Client: The target is transcription elongation factor Elf1 from Acidobacteriaceae: MPIDYERMLQYKTPLRCPDCGEQTFQTDAVLLSPSNLVEAECTNCGHPLTEEEIASQVSSITLGALKDMLAQ

The starting nanobody, numbered sequentially along its chain, is: QVKLEESGGGSVQTGGSLRLTCAASGRTSSIHLMGWFRQAPGKEREFVSGIYSNGEPLGYADSVKGRFTISRDNAKNTVDLQMNSLKPEDTAIYYCAALGVTVDGGSLVVNAYWGQGTQVTVSS

The two are predicted to dock like this:
Amino acid sequence: MPIDYERMLQYKTPLRCPDCGEQTFQTDAVLLSPSNLVEAECTNCGHPLTEEEIASQVSSITLGALKDMLAQ
Amino acid sequence: QVKLEESGGGSVQTGGSLRLTCAASGRTSSIHLMGWFRQAPGKEREFVSGIYSNGEPLGYADSVKGRFTISRDNAKNTVDLQMNSLKPEDTAIYYCAALGVTVDGGSLVVNAYWGQGTQVTVSS
């Protein structure tokens, strides 16, 4: 099967602060992977992201991507 | 940039076994999930099995439960699918797939990658 063009497709979803819903965070960490966001703070309310909160959002977006791969 | 390469496909008789391997290369540290899909001629693509980078299985299609086993070697960046008690209905092209997760500009980015596929043929 030739490669489907959506094999290169990216799914972007802003991270959301679980306390206030805003989408911007600050951290000194180099952002290469979701694990680098642990303790990043929401710029609106100061909430520090936990591993569990990041993992929850990662799981949600990856399950969505998996469903799209089946529909192809 | 993740490249997936399948191996282990081939022809076997009903009741036989095959072991498929998918080797990942490139930005493999971003991989969150790897797995197998299959597509038989004239049929829709179906999920076979998957495994998270932490080693937890995502699950198995009902049609392969008890016969197929997925496993992962994070040191080698490979995922294996051990296929036992094969039936003609298992005949298909088997595709390795991976989901990588990275961060860009405060967003989660999921990239989907596919291998080229490997043919599995199970004869009566």

Consultant: All structures and binding effects discussed here are computed, not measured.

Client: Is G106Y expected to increase the binder's affinity for the target?

Consultant: Yes, an increase is expected. Gly106, in the binder's CDR3 loop, offers only a backbone hydrogen bond to target Leu15. Tyrosine keeps that bond, lies against target Phe25, Gln26, Thr27, Leu31 and Leu37, and hydrogen-bonds to the Thr27 backbone. Its ring probably fills a largely hydrophobic patch that glycine leaves empty. This variant becomes the running best.

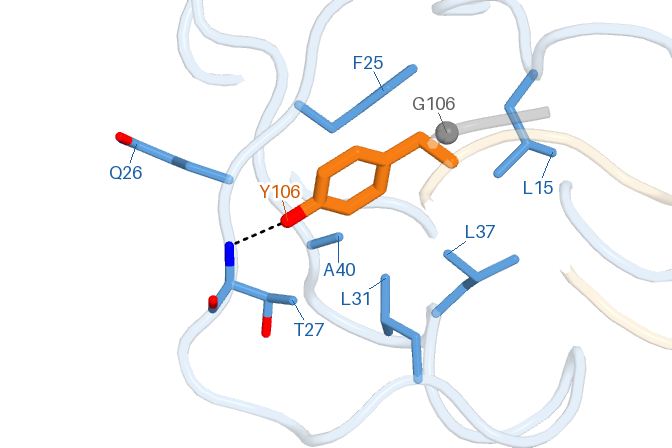
G106Y, with the old residue in gray, the new one in orange, and target residues including Leu15, Phe25, Thr27 and Leu37 in blue. Each close-up shows one of several predicted models, with close polar atoms joined by dashes; the text goes by what most predictions agree on, which may be fewer bonds.

Client: Is binding better after L99F, or not?

Consultant: Not better; it is predicted to be about unchanged. The binder's Leu99, in CDR3, rests on target Thr62, Ala65 and Met69. Phenylalanine reaches Leu66 on the same helix but gives up Ala65, which looks like an even trade. The running best keeps leucine.

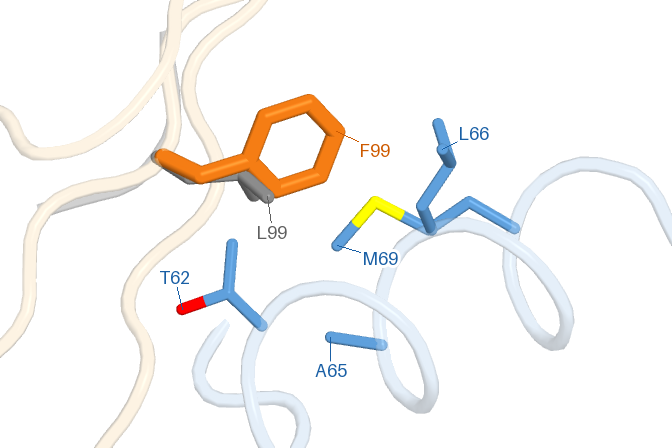
L99F beside target Thr62, Ala65, Leu66 and Met69.

Client: What verdict would you give L33Y for binding the target?

Consultant: Neutral; predicted binding is essentially flat. Leucine and tyrosine at this CDR1 position both touch target Leu66. The larger ring finds no further partner, and the swap is not kept.

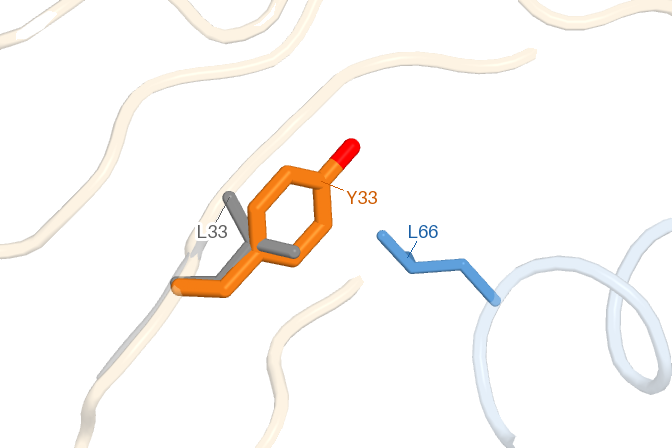
L33Y next to target Leu66.

Client: Does A112V make this a better binder?

Consultant: No, it is modelled as much the same. The binder's Ala112, late in CDR3, touches target Met69. Valine adds contacts with target Leu9 and Tyr11 and a backbone hydrogen bond to Leu9. Extra contacts need not bring a gain, and alanine stays.

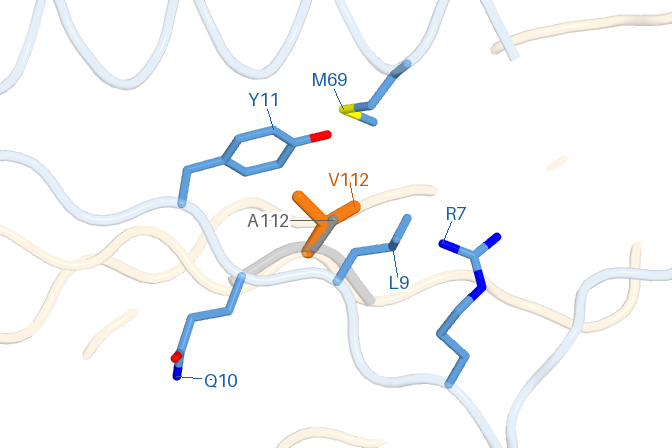
A112V with target Leu9, Tyr11 and Met69.

Client: Can you tell me whether L99F+Y106K improves or worsens binding?

Consultant: It is predicted to worsen it greatly. The binder's Lys106 only grazes target Phe25, losing the tyrosine's packing and hydrogen bonds, while Phe99 holds only target Thr62, and the whole binder shifts. Since L99F alone is neutral on this same design, the likely cause is a flexible, charged chain replacing the ring on a hydrophobic patch. The pair is dropped.

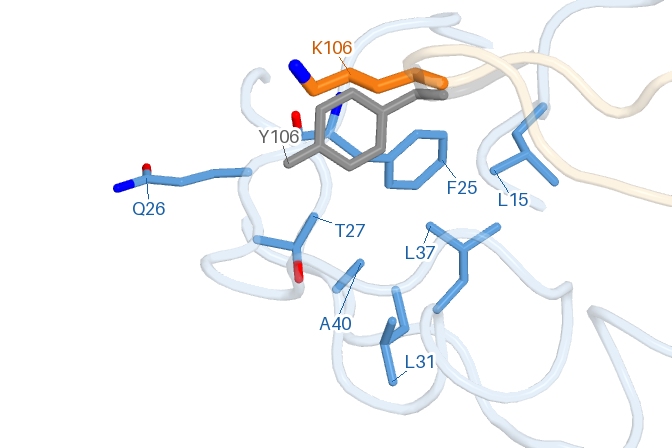
Y106K with target Leu15, Phe25, Thr27, Leu31 and Leu37.

Client: Is L108Q expected to increase affinity?

Consultant: No; a large decrease is expected. The binder's Leu108, in CDR3, sits among target Leu15, Pro34, Gln57, Val58 and Ile61. Glutamine keeps most of those neighbours and the backbone bond to target Thr13, and even adds a hydrogen bond to the Val58 backbone. That probably cannot repay the cost of burying a polar amide in a greasy pocket, so leucine stays.

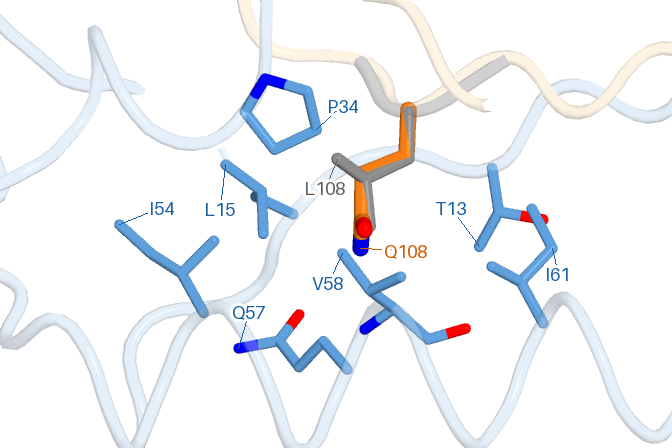
L108Q among target Thr13, Leu15, Pro34, Val58 and Ile61.

Client: Is binding better after A112P, or not?

Consultant: Not better; computed binding hardly moves. Proline preserves alanine's contact with target Met69 and adds target Met8. As with valine, the position seems to accept a small nonpolar alternative without rewarding it. The running best is unchanged.

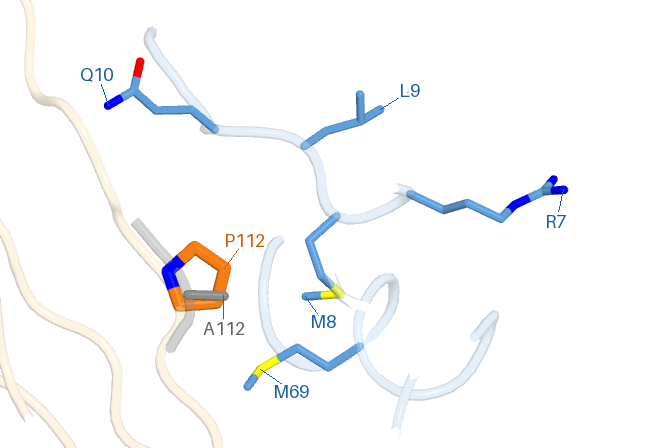
A112P near target Met8, Leu9 and Met69.

Client: What is your verdict on V103I+Y106W?

Consultant: Neutral; expected binding stays level. The binder's Ile103 covers the same target residues as valine, Leu31 through Pro34 plus Leu37. Its Trp106 occupies the tyrosine's patch, reaches target Ala40, and hydrogen-bonds to the backbone of target Phe25 instead of Thr27. Another large aromatic appears to fit, though neither swap is tested alone. Neither is carried forward.

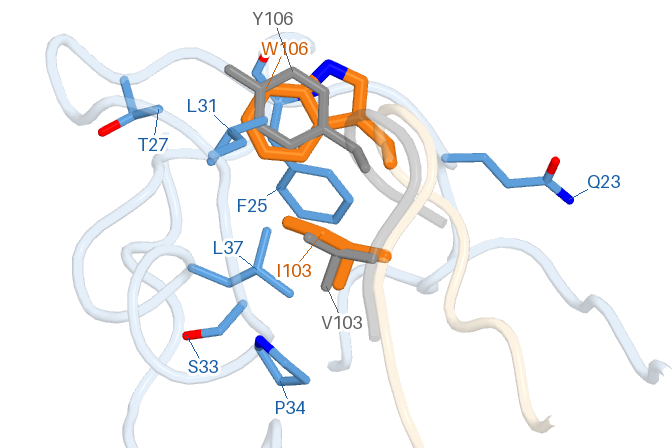
V103I+Y106W with target Phe25, Thr27, Leu31, Pro34 and Leu37.

Client: Does S107Y+Y113M make this a better binder?

Consultant: Yes, it is predicted to. The binder's Ser107 touches only target Lys12, whereas tyrosine extends along Lys12, Thr13 and Pro14. Further along CDR3, Tyr113 contacts target Glu6, and methionine there meets target Met8 instead. Both swaps plausibly improve nonpolar packing along this target strand, but their shares cannot be separated. Both join G106Y in the running best.

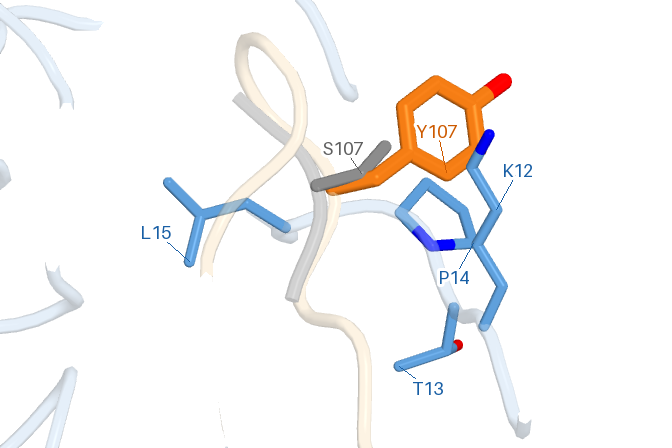
S107Y alongside target Lys12, Thr13, Pro14 and Leu15.

Client: Can you tell me whether Y107K+A112V improves or worsens binding?

Consultant: It worsens predicted binding sharply. The binder's Lys107 keeps target Thr13 and Pro14 but loses Lys12, while Val112 gains packing against target Leu9 and Met69. The binder's framework Arg45 also lets go of target Met69, Leu70 and Gln72. A112V is neutral on the earlier design, so I suspect the lysine, which removes a ring and puts positive charge near target Lys12. That remains an inference, and both swaps are dropped.

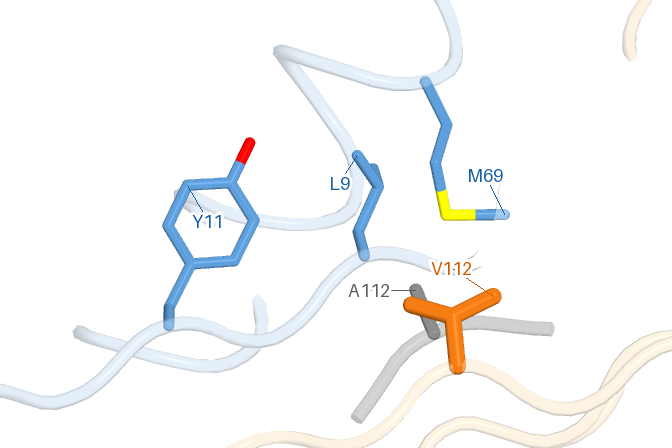
A112V facing target Leu9, Tyr11 and Met69.

Client: Is H32Y expected to increase affinity?

Consultant: No; no real change is expected. Histidine and tyrosine at this CDR1 position both lean on target Val58 and Thr62. Either ring seems to cover that stretch of helix adequately, and histidine stays.

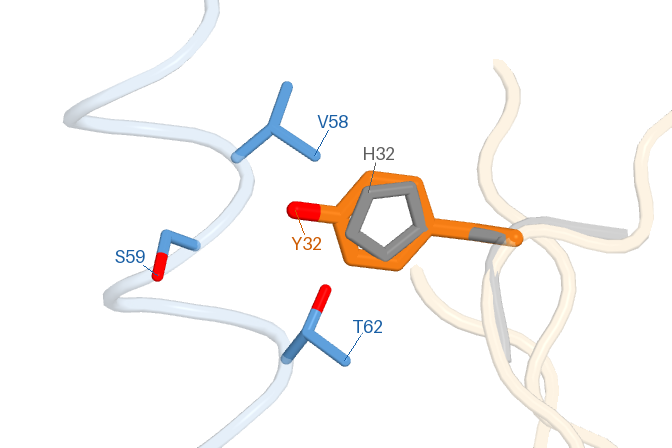
H32Y by target Val58, Ser59 and Thr62.

Client: Is binding better after Y52L, or not?

Consultant: It is not; it is modelled as worse. The binder's Tyr52, in CDR2, only brushes target Leu63, and leucine has no lasting contact with the target. Elsewhere, contacts are both gained and lost, so they do not clearly explain the drop. Tyrosine is retained.

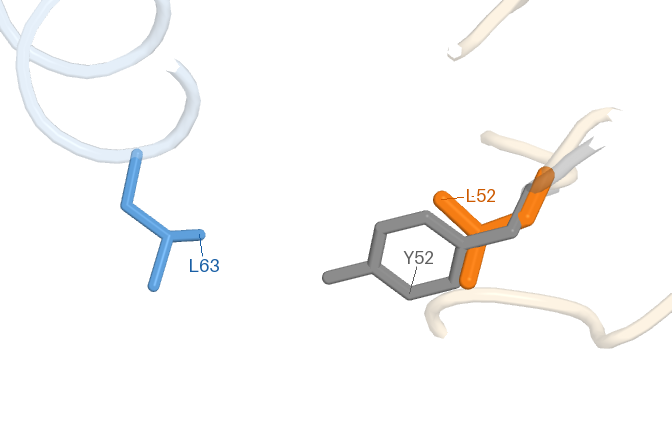
Y52L with target Leu63.

Client: What verdict would you give N111W?

Consultant: Strongly unfavourable; predicted binding falls a long way. The binder's Asn111, in CDR3, hydrogen-bonds to target Gln10, whereas tryptophan merely rests against it. Binder Leu33, Arg45 and Phe47 also lose contacts with the target's helix. A compact polar partner seems to suit this spot better than a bulky ring, so asparagine stays.

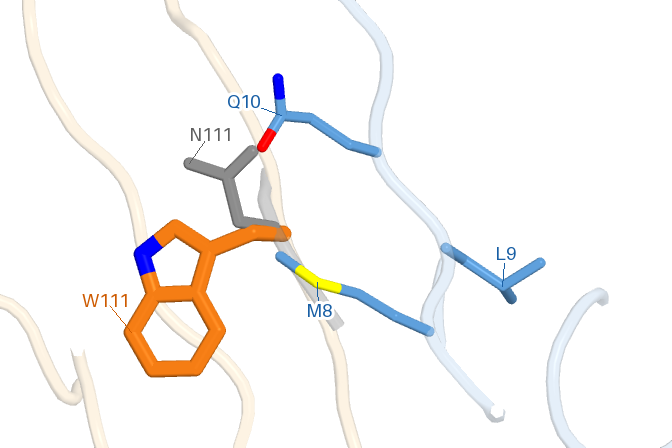
N111W beside target Met8, Leu9 and Gln10.

Client: Does A97L make this a better binder?

Consultant: No, a worse one by prediction. At the base of CDR3, alanine and leucine both touch target Met69. With leucine, however, binder Phe37 loses Met69, and binder Arg45 loses both its hydrogen bond to that residue's backbone and its contact with target Leu70. The added bulk probably crowds this corner, and the swap is rejected.

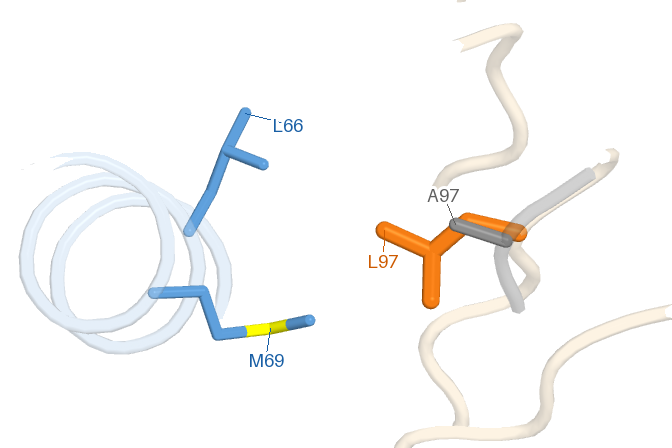
A97L near target Leu66 and Met69.

Client: Can you tell me whether D104S+Y106D improves or worsens binding?

Consultant: It is expected to worsen it severely. The binder's Asp104 forms a salt bridge with target Lys12, which serine gives up for faint contact with target Ala29, Val30 and Leu31. The binder's Asp106 keeps the backbone bond to target Leu15 but leaves the hydrophobic patch for target Gln23. Either loss could matter, and neither swap is kept.

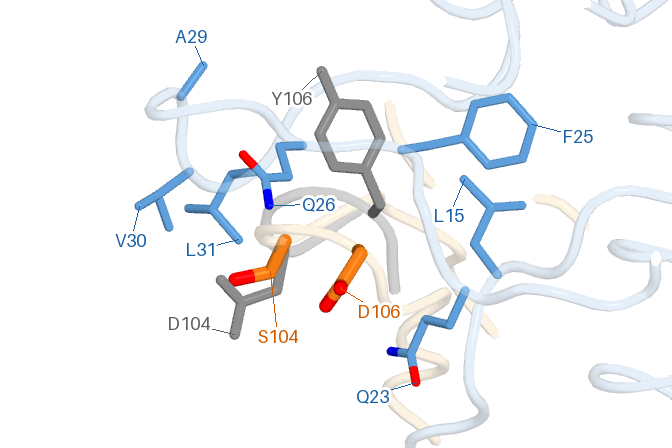
D104S+Y106D with target Leu15, Gln23, Phe25, Ala29, Val30 and Leu31.

Client: Is L58W+L108I expected to increase affinity?

Consultant: No; a steep decrease is expected. In CDR2, tryptophan keeps the leucine's contact with target Leu63 and adds Leu66, while the binder's Ile108 has the same partners as Leu108. Meanwhile, binder His32 loses target Val58 and Thr62, and binder Leu33 loses Thr62. The tryptophan may push CDR1 off the helix, or isoleucine's branching may fit its pocket poorly. Both leucines stay.

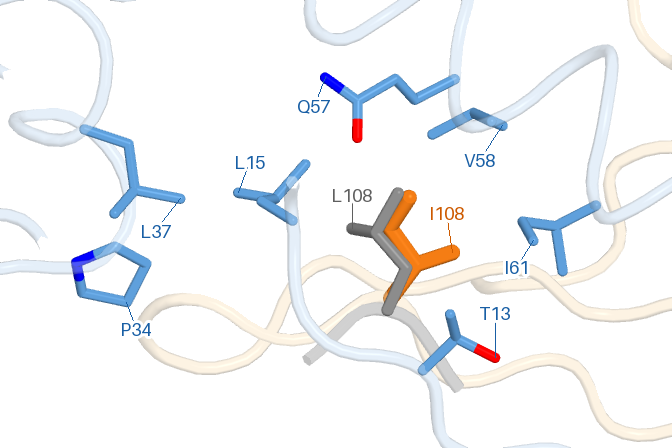
L108I among target Thr13, Leu15, Gln57, Val58 and Ile61.

Client: Is binding better after G100A+Y106G, or not?

Consultant: No, computed binding is worse. Binder position 100 makes no stable target contact as glycine or alanine. Returning to Gly106 leaves only the backbone bond to target Leu15, and binder Asp104 loses its salt bridge to target Lys12. This fits the earlier benefit of tyrosine, although the alanine may contribute too. The running best stands.

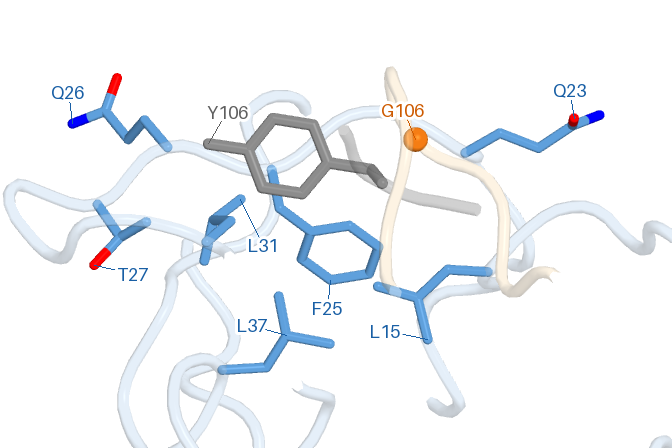
Y106G with target Leu15, Phe25, Thr27, Leu31 and Leu37.

Client: What verdict would you give L99F on the current running best?

Consultant: Favourable; predicted binding goes up. Leucine and phenylalanine both contact target Thr62, Ala65, Leu66 and Met69, so the partners alone do not explain the gain. The same swap is neutral before S107Y+Y113M, where the ring misses Ala65. Perhaps it sits more snugly against the helix in this setting. Phe99 joins the running best.

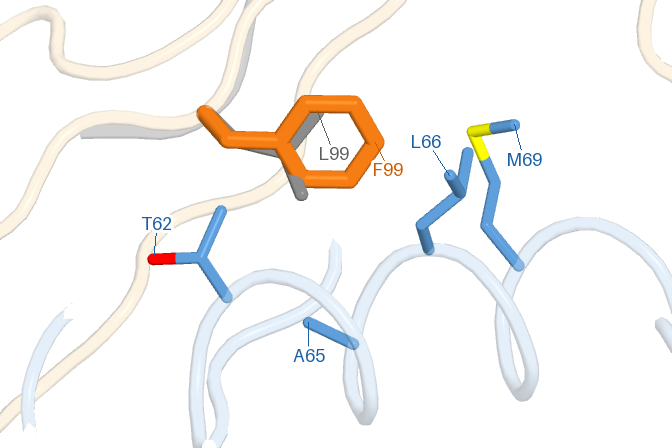
L99F against target Thr62, Ala65, Leu66 and Met69.

Client: Does L33Q make this a better binder?

Consultant: No, it is predicted to be a much worse one. The binder's Leu33 presses against target Thr62, which glutamine hardly reaches, and contact with target Leu66 passes from binder Phe47 to Phe37. Given that tyrosine is tolerated here on an earlier design, the position seems to need a sizeable nonpolar surface. Leucine stays.

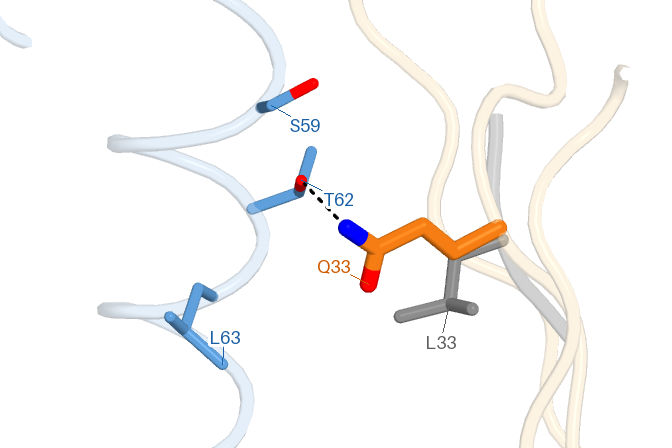
L33Q near target Ser59, Thr62 and Leu63.

Client: Which design is best overall?

Consultant: The one carrying L99F+G106Y+S107Y+Y113M, all in CDR3. It is predicted to bind far better than the starting nanobody, and its interface is modelled with confidence.

Its sequence is: QVKLEESGGGSVQTGGSLRLTCAASGRTSSIHLMGWFRQAPGKEREFVSGIYSNGEPLGYADSVKGRFTISRDNAKNTVDLQMNSLKPEDTAIYYCAAFGVTVDGYYLVVNAMWGQGTQVTVSS

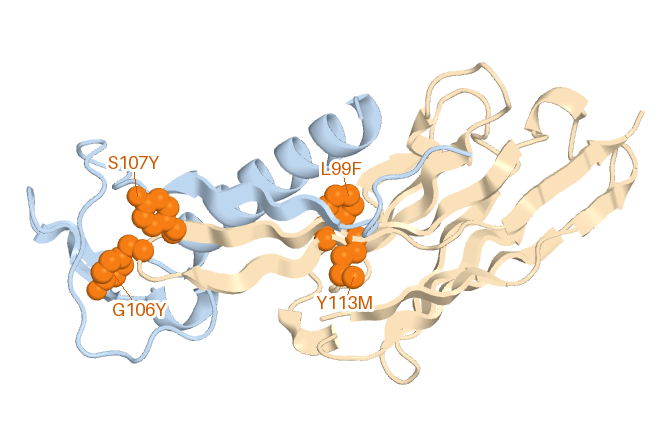
The whole final complex, with the target in pale blue, the binder in pale orange, and side chains that differ from the start as orange spheres.

Client: What does this target want from a binder?

Consultant: The predictions favour a CDR3 that runs along the target's strand, with binder positions 106, 108, 110 and 112 making backbone hydrogen bonds to target Leu15, Thr13, Tyr11 and Leu9. From there, they favour a large aromatic at binder position 106 for the patch around target Phe25, Leu31 and Leu37, and leucine at 108 for the pocket by target Val58 and Ile61. Binder Tyr107 and Met113 help as a pair. The polar links that look worth keeping are binder Asn111 to target Gln10 and, less certainly, binder Asp104 to target Lys12.

Against the target's helix from Thr62 to Leu70, the predictions favour nonpolar binder side chains of suitable size: leucine at 33, a small alanine at 97 and, once Tyr107 and Met113 are present, phenylalanine at 99. The binder's framework Phe37, Arg45, Phe47 and Trp114 also contact this helix, and its Tyr52 is worth retaining despite little direct contact.

They argue against glutamine at binder positions 33 or 108 and extra bulk at 97 or 111. Charge at 106 or 107 also looks risky, though that evidence comes from paired swaps, and L58W+L108I is disfavoured as a combination. Positions 32 and 112 tolerate the single swaps tried but show no predicted gain.